The site on this Leptospira response regulator receiver domain poses a mixed chemical problem. Exposed nonpolar side chains lie among charged and polar ones, so a binder has to cover the former without stranding the latter.

Target sequence: MNPTQGNGTSTTIQTIRILIAEDDHINQIIAKRMFQKSGYEVEIVNNGLEVLTAIRRSKYDIIYLDLIMPELGGFETARRLREEFKESAEPPWIVALTAMSLADEFEEYLESGMDSFISKPYKLEDIRNSIDDYFVRKSK

The starting design is a 78-residue minibinder: MEIERLYAKFIRKKVELAELLAESKNPEDPELFDEFEEYLEKWLKELRKGKKKNKKEIEEYRKKFDYQFEWFFQLFAD

Predicted structure:
Amino acid sequence: MNPTQGNGTSTTIQTIRILIAEDDHINQIIAKRMFQKSGYEVEIVNNGLEVLTAIRRSKYDIIYLDLIMPELGGFETARRLREEFKESAEPPWIVALTAMSLADEFEEYLESGMDSFISKPYKLEDIRNSIDDYFVRKSK
Amino acid sequence: MEIERLYAKFIRKKVELAELLAESKNPEDPELFDEFEEYLEKWLKELRKGKKKNKKEIEEYRKKFDYQFEWFFQLFAD
Repeated sequence: MNPTQGNGTSTTIQTIRILIAEDDHINQIIAKRMFQKSGYEVEIVNNGLEVLTAIRRSKYDIIYLDLIMPELGGFETARRLREEFKESAEPPWIVALTAMSLADEFEEYLESGMDSFISKPYKLEDIRNSIDDYFVRKSK
Repeated sequence: MEIERLYAKFIRKKVELAELLAESKNPEDPELFDEFEEYLEKWLKELRKGKKKNKKEIEEYRKKFDYQFEWFFQLFAD
């Protein structure tokens, strides 16, 4: 039964692919549900090395990177992604997930190749704004 | 003793979540709550096994609980 009387618009078809790198299991569960409530399905990997493996198998439009992860941290992952896609016409949009104030690490965010950031814990509006930002800035 | 205080805090927060769940109309919330409880019970059990950990490690676990509980709570906030 359609809860909105048969309004079958865009919510049943997601055209962007979103990858999230997050090493903590409970955080993965929370993140997946937060994005689902915002209207998006996501794929989750456990660390930066798994991000690099995943991009070789699939094209992702937006990648959210936790900054603190085992094996390969978020900043180094972003640098490697930027290098991997530096000649690409459609590189992924890279978003840092950070628990820290921007003022403390702003320069490193810029130098690592991050396109944007979200402060943790994030809310539904933060997710929507982040994705809107992708559509606006990517088209430039 | 610090571990037991953390465990007691967890139990109180579970009661708070159960009250929020009782007001929820989303049929998937009970399953989500069960997953959160199961996960937290598992690591609390592991924390008790390692009760010889230093104070710094225990405080890191406490901060992680506070953060994750607050974030999980947002799933049930309107």

All structures here are computed models, and all binding outcomes are predictions drawn from them, not measurements.

The binder initially meets the target with its second and third helices. From helix 2, Glu28 and Asp29 form salt bridges with target Arg33, while Phe36 and Tyr39 rest on target Ile26. From helix 3, Lys64 pairs with target Asp24, and Tyr67, Gln68, Trp71, Phe72 and Leu75 line the interface. Every replacement is made in the binder and judged against the baseline, the best design up to that point.

If Gln68Met is introduced, the predicted verdict for binding is impairment. Gln68, in helix 3, hydrogen-bonds to target Asp24 and Asn27 and lies against Ile26. Methionine is similar in size but has no amide, which may explain the loss, although the variant cannot be docked reliably enough to read its contacts.

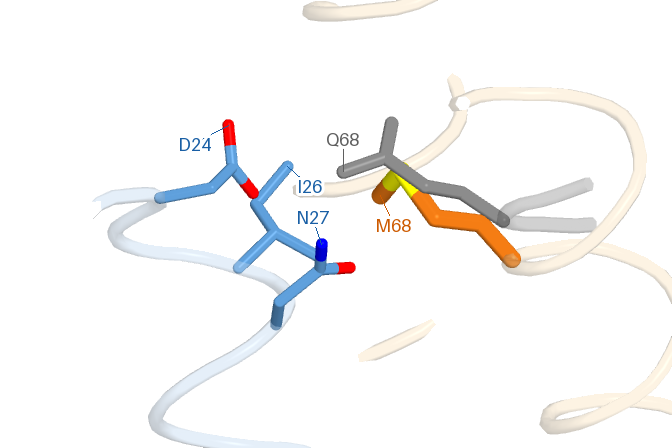
Gln68Met beside target Asp24, Ile26 and Asn27, with the old side chain gray, the new one orange and target residues blue. Throughout, dashed lines are the polar contacts of just the one model drawn; the discussion ignores those that don't recur across predictions.

For Asp78Gln, the prediction in a word is better. Neither side chain at the binder's C-terminus keeps a steady hold on the target, so direct contacts do not explain the gain. Elsewhere, binder Tyr67 gains target Asn27 and Ala99, and binder Glu70 reaches Pro121, while some contacts with target His25, Arg33 and Lys37 lapse. This variant becomes the baseline.

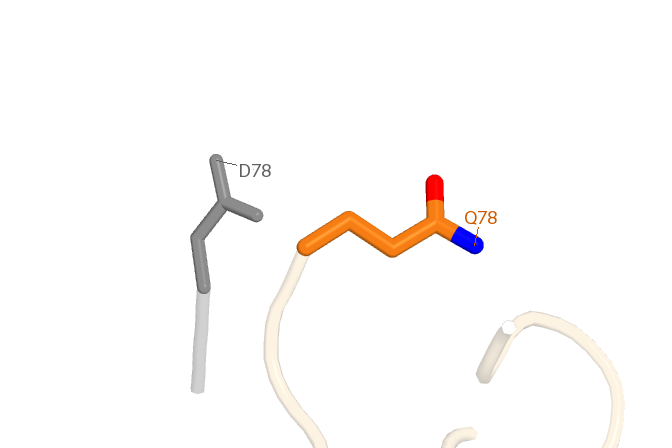
Asp78Gln, with the old binder laid onto the new pose and no target residue close enough to draw.

With Glu70Tyr/Leu75Ile, both in helix 3, modeled binding worsens. Tyrosine keeps the glutamate's contact with target Pro121. Isoleucine retains target Ile30 and Arg33 but loses Met34, perhaps because it branches closer to the backbone than leucine. Binder Tyr67 and Gln74 also lose contacts, and neither replacement can be blamed alone.

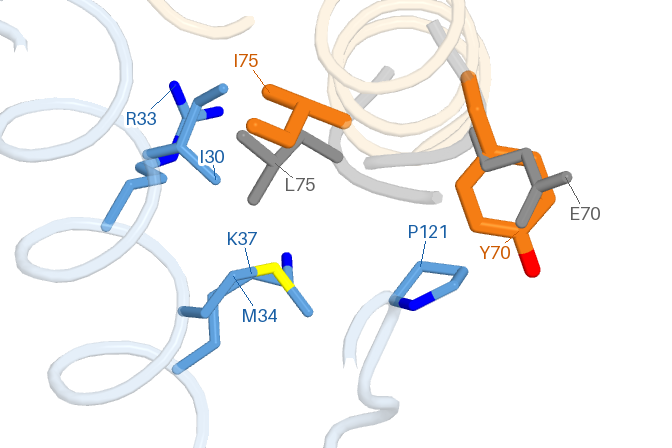
Leu75Ile and Glu70Tyr with target Ile30, Arg33, Met34, Lys37 and Pro121.

Against the baseline, Phe72Ile is predicted to give a better binder. The helix 3 phenylalanine touches target Ile26 and Ile30, whereas isoleucine touches only Ile30. The smaller side chain may let helix 2 settle, since binder Glu28 regains its salt bridge to target Arg33 and binder Glu35 hydrogen-bonds to His25. Ile72 is carried forward.

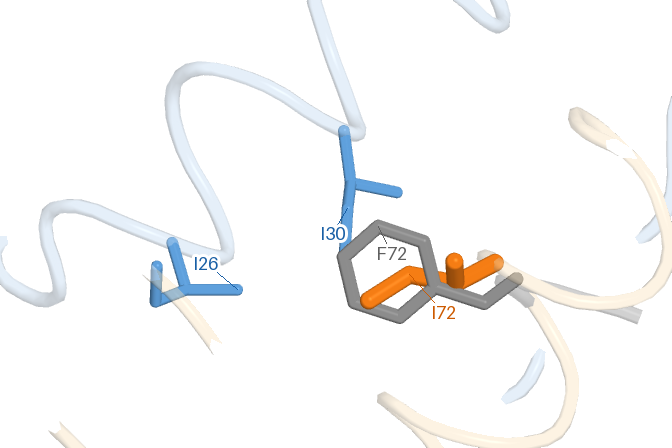
Phe72Ile with target Ile26 and Ile30.

The variant Phe33Tyr/Glu60Lys/Tyr67Ile is classed as affinity-enhancing in the models. Binder positions 33 (helix 2) and 60 (helix 3) make no steady target contact before or after. At position 67, isoleucine gives up target Ala99 but still packs against Lys120 and Pro121, so this contact apparently needs no ring. All three replacements enter the baseline, with their individual contributions unresolved.

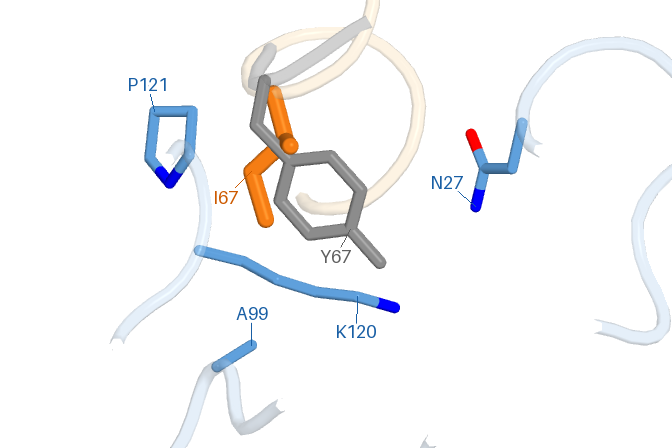
Tyr67Ile with target Asn27, Ala99, Lys120 and Pro121.

If Glu70Asp/Leu75Val is introduced, the expected result is severe impairment. Both side chains become shorter. Aspartate no longer reaches target Pro121, and valine loses Ile30, though it keeps Arg33 and Met34 and its backbone hydrogen-bonds to Lys37. The Glu28 salt bridge also disappears. Reduced reach at either binder position could be responsible.

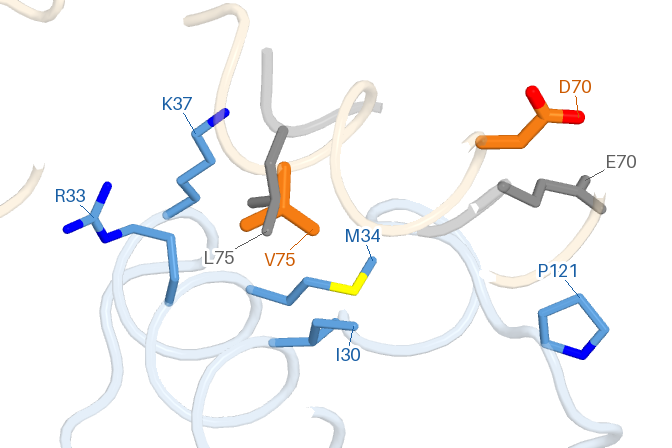
Leu75Val and Glu70Asp with target Ile30, Arg33, Met34, Lys37 and Pro121.

Trp71Glu is best summed up as neutral for predicted binding. The helix 3 tryptophan lies against target Ile30, Lys120, Pro121 and Tyr122 and hydrogen-bonds to the Tyr122 backbone. Glutamate preserves a hydrogen bond there and the packing on Ile30 and Pro121, while binder Gln74 picks up target Met34. The large ring thus appears dispensable, but the baseline stands.

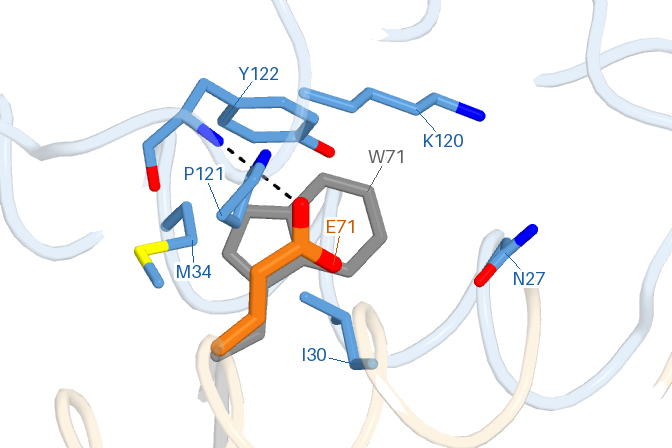
Trp71Glu with target Asn27, Ile30, Met34, Lys120, Pro121 and Tyr122.

With Glu35Leu/Trp71Leu, computed binding improves. In helix 2, Leu35 trades a hydrogen bond to target His25 for packing on Ile26. Leu71 covers target Ile30, Pro121 and Tyr122 without the tryptophan's hydrogen bond or its Lys120 contact. Matching aliphatic side chains to nonpolar surface plausibly outweighs the lost bonds, though the credit cannot be divided. Both leucines join the baseline.

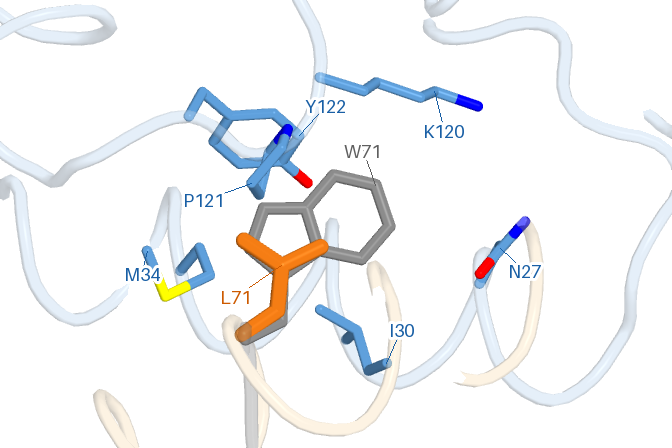
Trp71Leu with target Asn27, Ile30, Met34, Lys120, Pro121 and Tyr122.

Relative to this baseline, Gln68Tyr/Glu70Met is predicted to give a far poorer binder. Tyr68 still hydrogen-bonds to target Asp24 and Asn27 but loses Ile30, and Met70 still touches Pro121. Binder Leu32 leaves target Ile29, while Tyr39 and Gln74 gain contacts. These shifts hardly account for so large a drop. If position 68 contributes, it may require glutamine's shape as well as its hydrogen bonding.

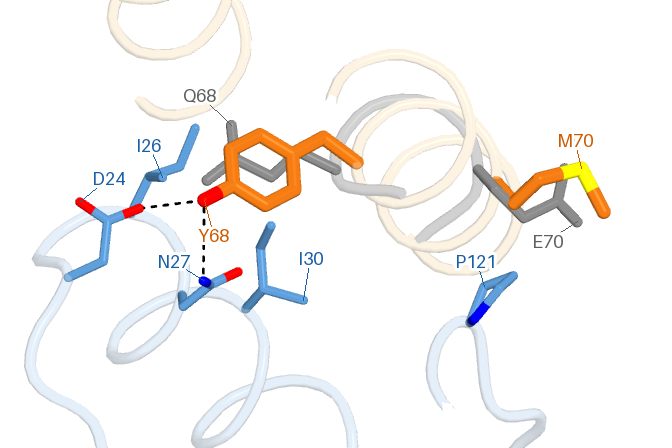
Gln68Tyr and Glu70Met with target Asp24, Ile26, Asn27, Ile30 and Pro121.

Asp29Asn falls in the affinity-neutral class of predictions. A salt bridge from helix 2 to target Arg33 becomes a hydrogen bond, which seems sufficient, perhaps because binder Glu28 still supplies a countercharge. The baseline keeps Asp29.

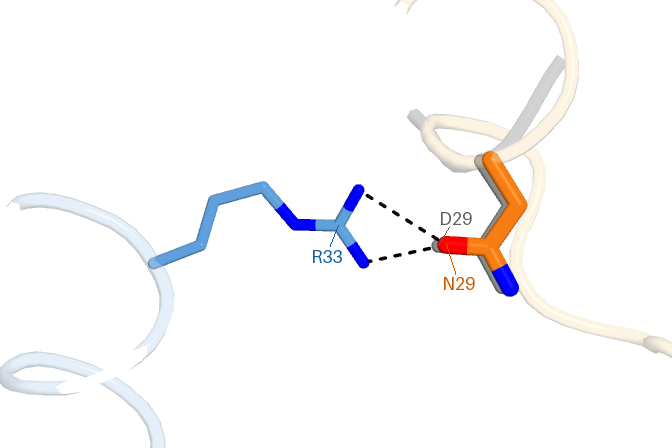
Asp29Asn with target Arg33.

If Leu35Ala is introduced, binding is expected to suffer. Leucine packs against target Ile26, whereas alanine only grazes Ile26 and Ile29. This single replacement suggests that nonpolar reach at position 35 is useful in its own right.

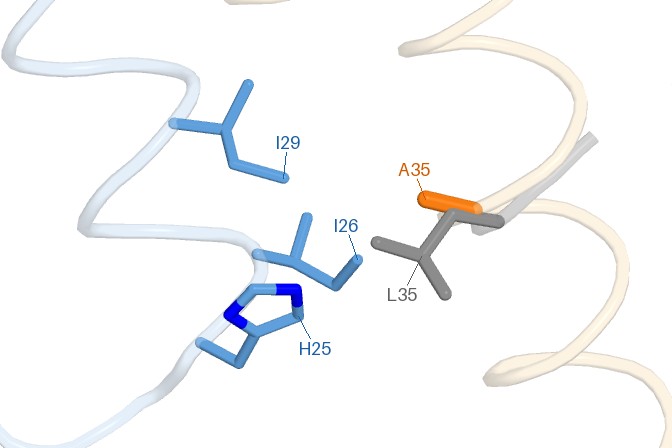
Leu35Ala with target His25, Ile26 and Ile29.

For Leu71Phe, the one-word prediction is worse. The ring keeps leucine's partners and adds target Met34 and Lys120, but binder Phe36 loses target Ile26 and binder Leu75 loses Ile30. Added bulk may disturb other packing, consistent with how readily tryptophan is given up at this position.

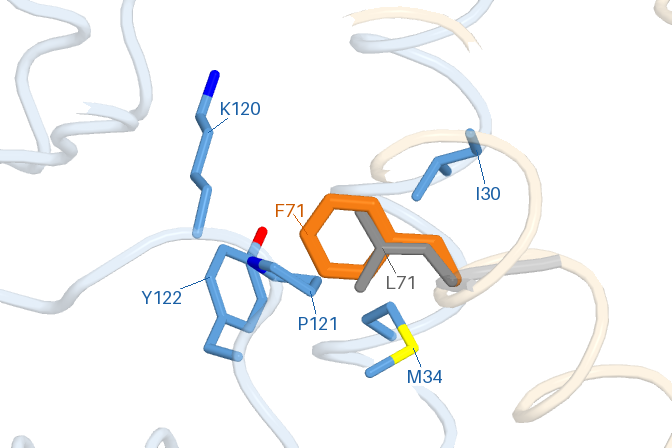
Leu71Phe with target Ile30, Met34, Lys120, Pro121 and Tyr122.

With Glu70Ile, modeled binding worsens sharply. Both side chains touch target Pro121, so the local contact does not explain the result. Helix 2 rearranges its contacts: binder Glu31 replaces Glu28 in pairing with target Arg33, Leu32 moves from target Ile29 to Arg33, and Phe36 leaves Ile26. Since variants carrying tyrosine, aspartate or methionine here also fare poorly, glutamate's length and charge may matter together, although only isoleucine is tested alone.

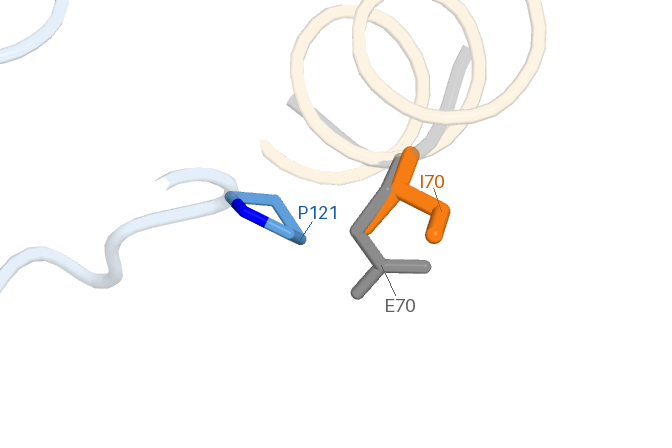
Glu70Ile with target Pro121.

Against the baseline, Lys49Ser is predicted to leave binding essentially unchanged and is not adopted. Neither side chain at this helix 2 position engages the target steadily. Binder Leu32 gains target Ile30 as binder Phe36 loses Ile26.

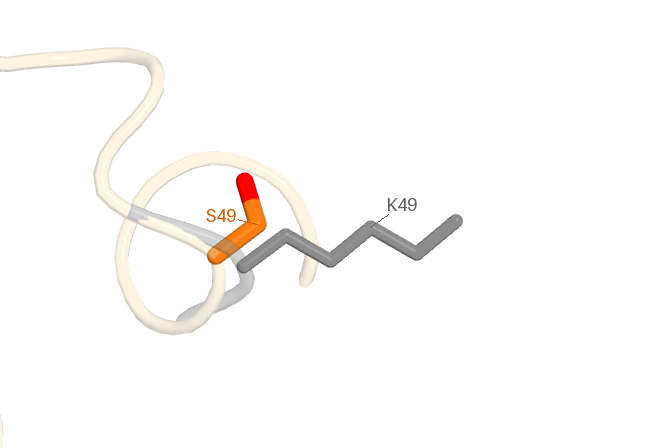
Lys49Ser, with no target residue close enough to draw.

Arg5Glu is classed as affinity-neutral by prediction. The charge reversal lies in helix 1, with no steady target contact in either form, and the baseline retains arginine.

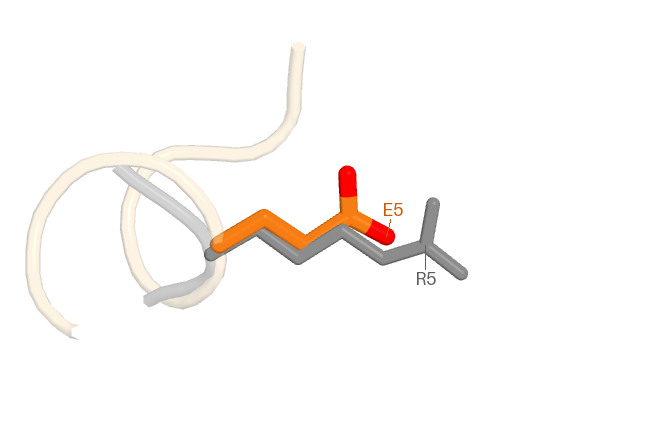
Arg5Glu, with no target residue near enough to show.

If Asp34Ala/Glu46Asp is introduced, the computed verdict is no appreciable change. Both helix 2 positions remain without lasting target contacts, which probably explains the tolerance. Neither replacement is kept.

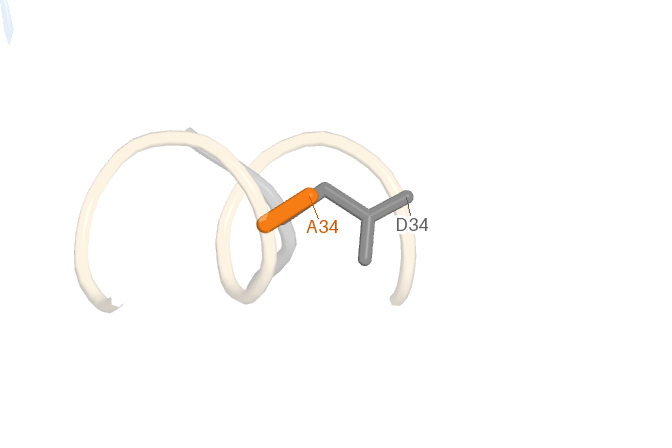
Asp34Ala, with no target residue within drawing range.

The best design overall is the baseline established by Glu35Leu/Trp71Leu, which also carries Phe33Tyr, Glu60Lys, Tyr67Ile, Phe72Ile and Asp78Gln. It is predicted to bind far better than the starting design, and its interface is modeled with confidence.

Final sequence: MEIERLYAKFIRKKVELAELLAESKNPEDPELYDLFEEYLEKWLKELRKGKKKNKKEIEKYRKKFDIQFELIFQLFAQ

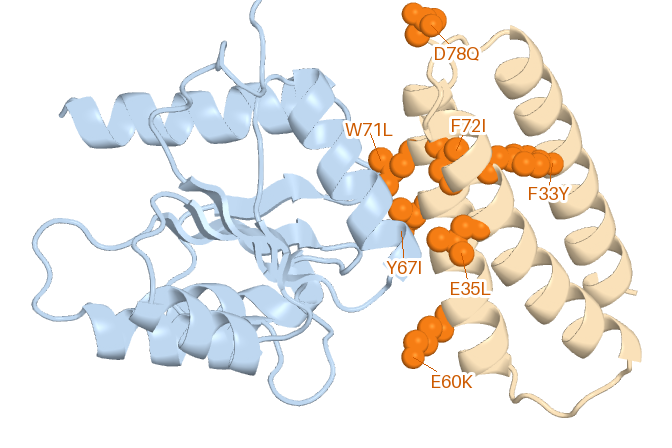
The final complex, with the target pale blue, the binder pale orange and side chains that differ from the start as orange spheres.

For this target, the predictions favor medium-sized aliphatic side chains over the nonpolar surface. Binder Leu35 joins Phe36 and Tyr39 on target Ile26, and Leu32 covers Ile29. Binder Leu71, Ile72 and Leu75 converge on target Ile30, while Ile67 and Leu71 meet Pro121. The evidence for Ile67 and Leu75 comes only from combined replacements.

Around this core, the models favor keeping binder Gln68 against target Asp24 and Asn27, and binder Glu70 beside Pro121. Target Arg33 is met by acidic or hydrogen-bonding groups at binder positions 28 and 29. Binder Lys64 pairs with target Asp24 and Gln74 bonds to the Tyr122 backbone, though neither is varied. The predictions argue against phenylalanine at binder positions 71 and 72, truncation at 35, and nonpolar replacements at 68 or 70, even where the new side chain keeps or adds contacts.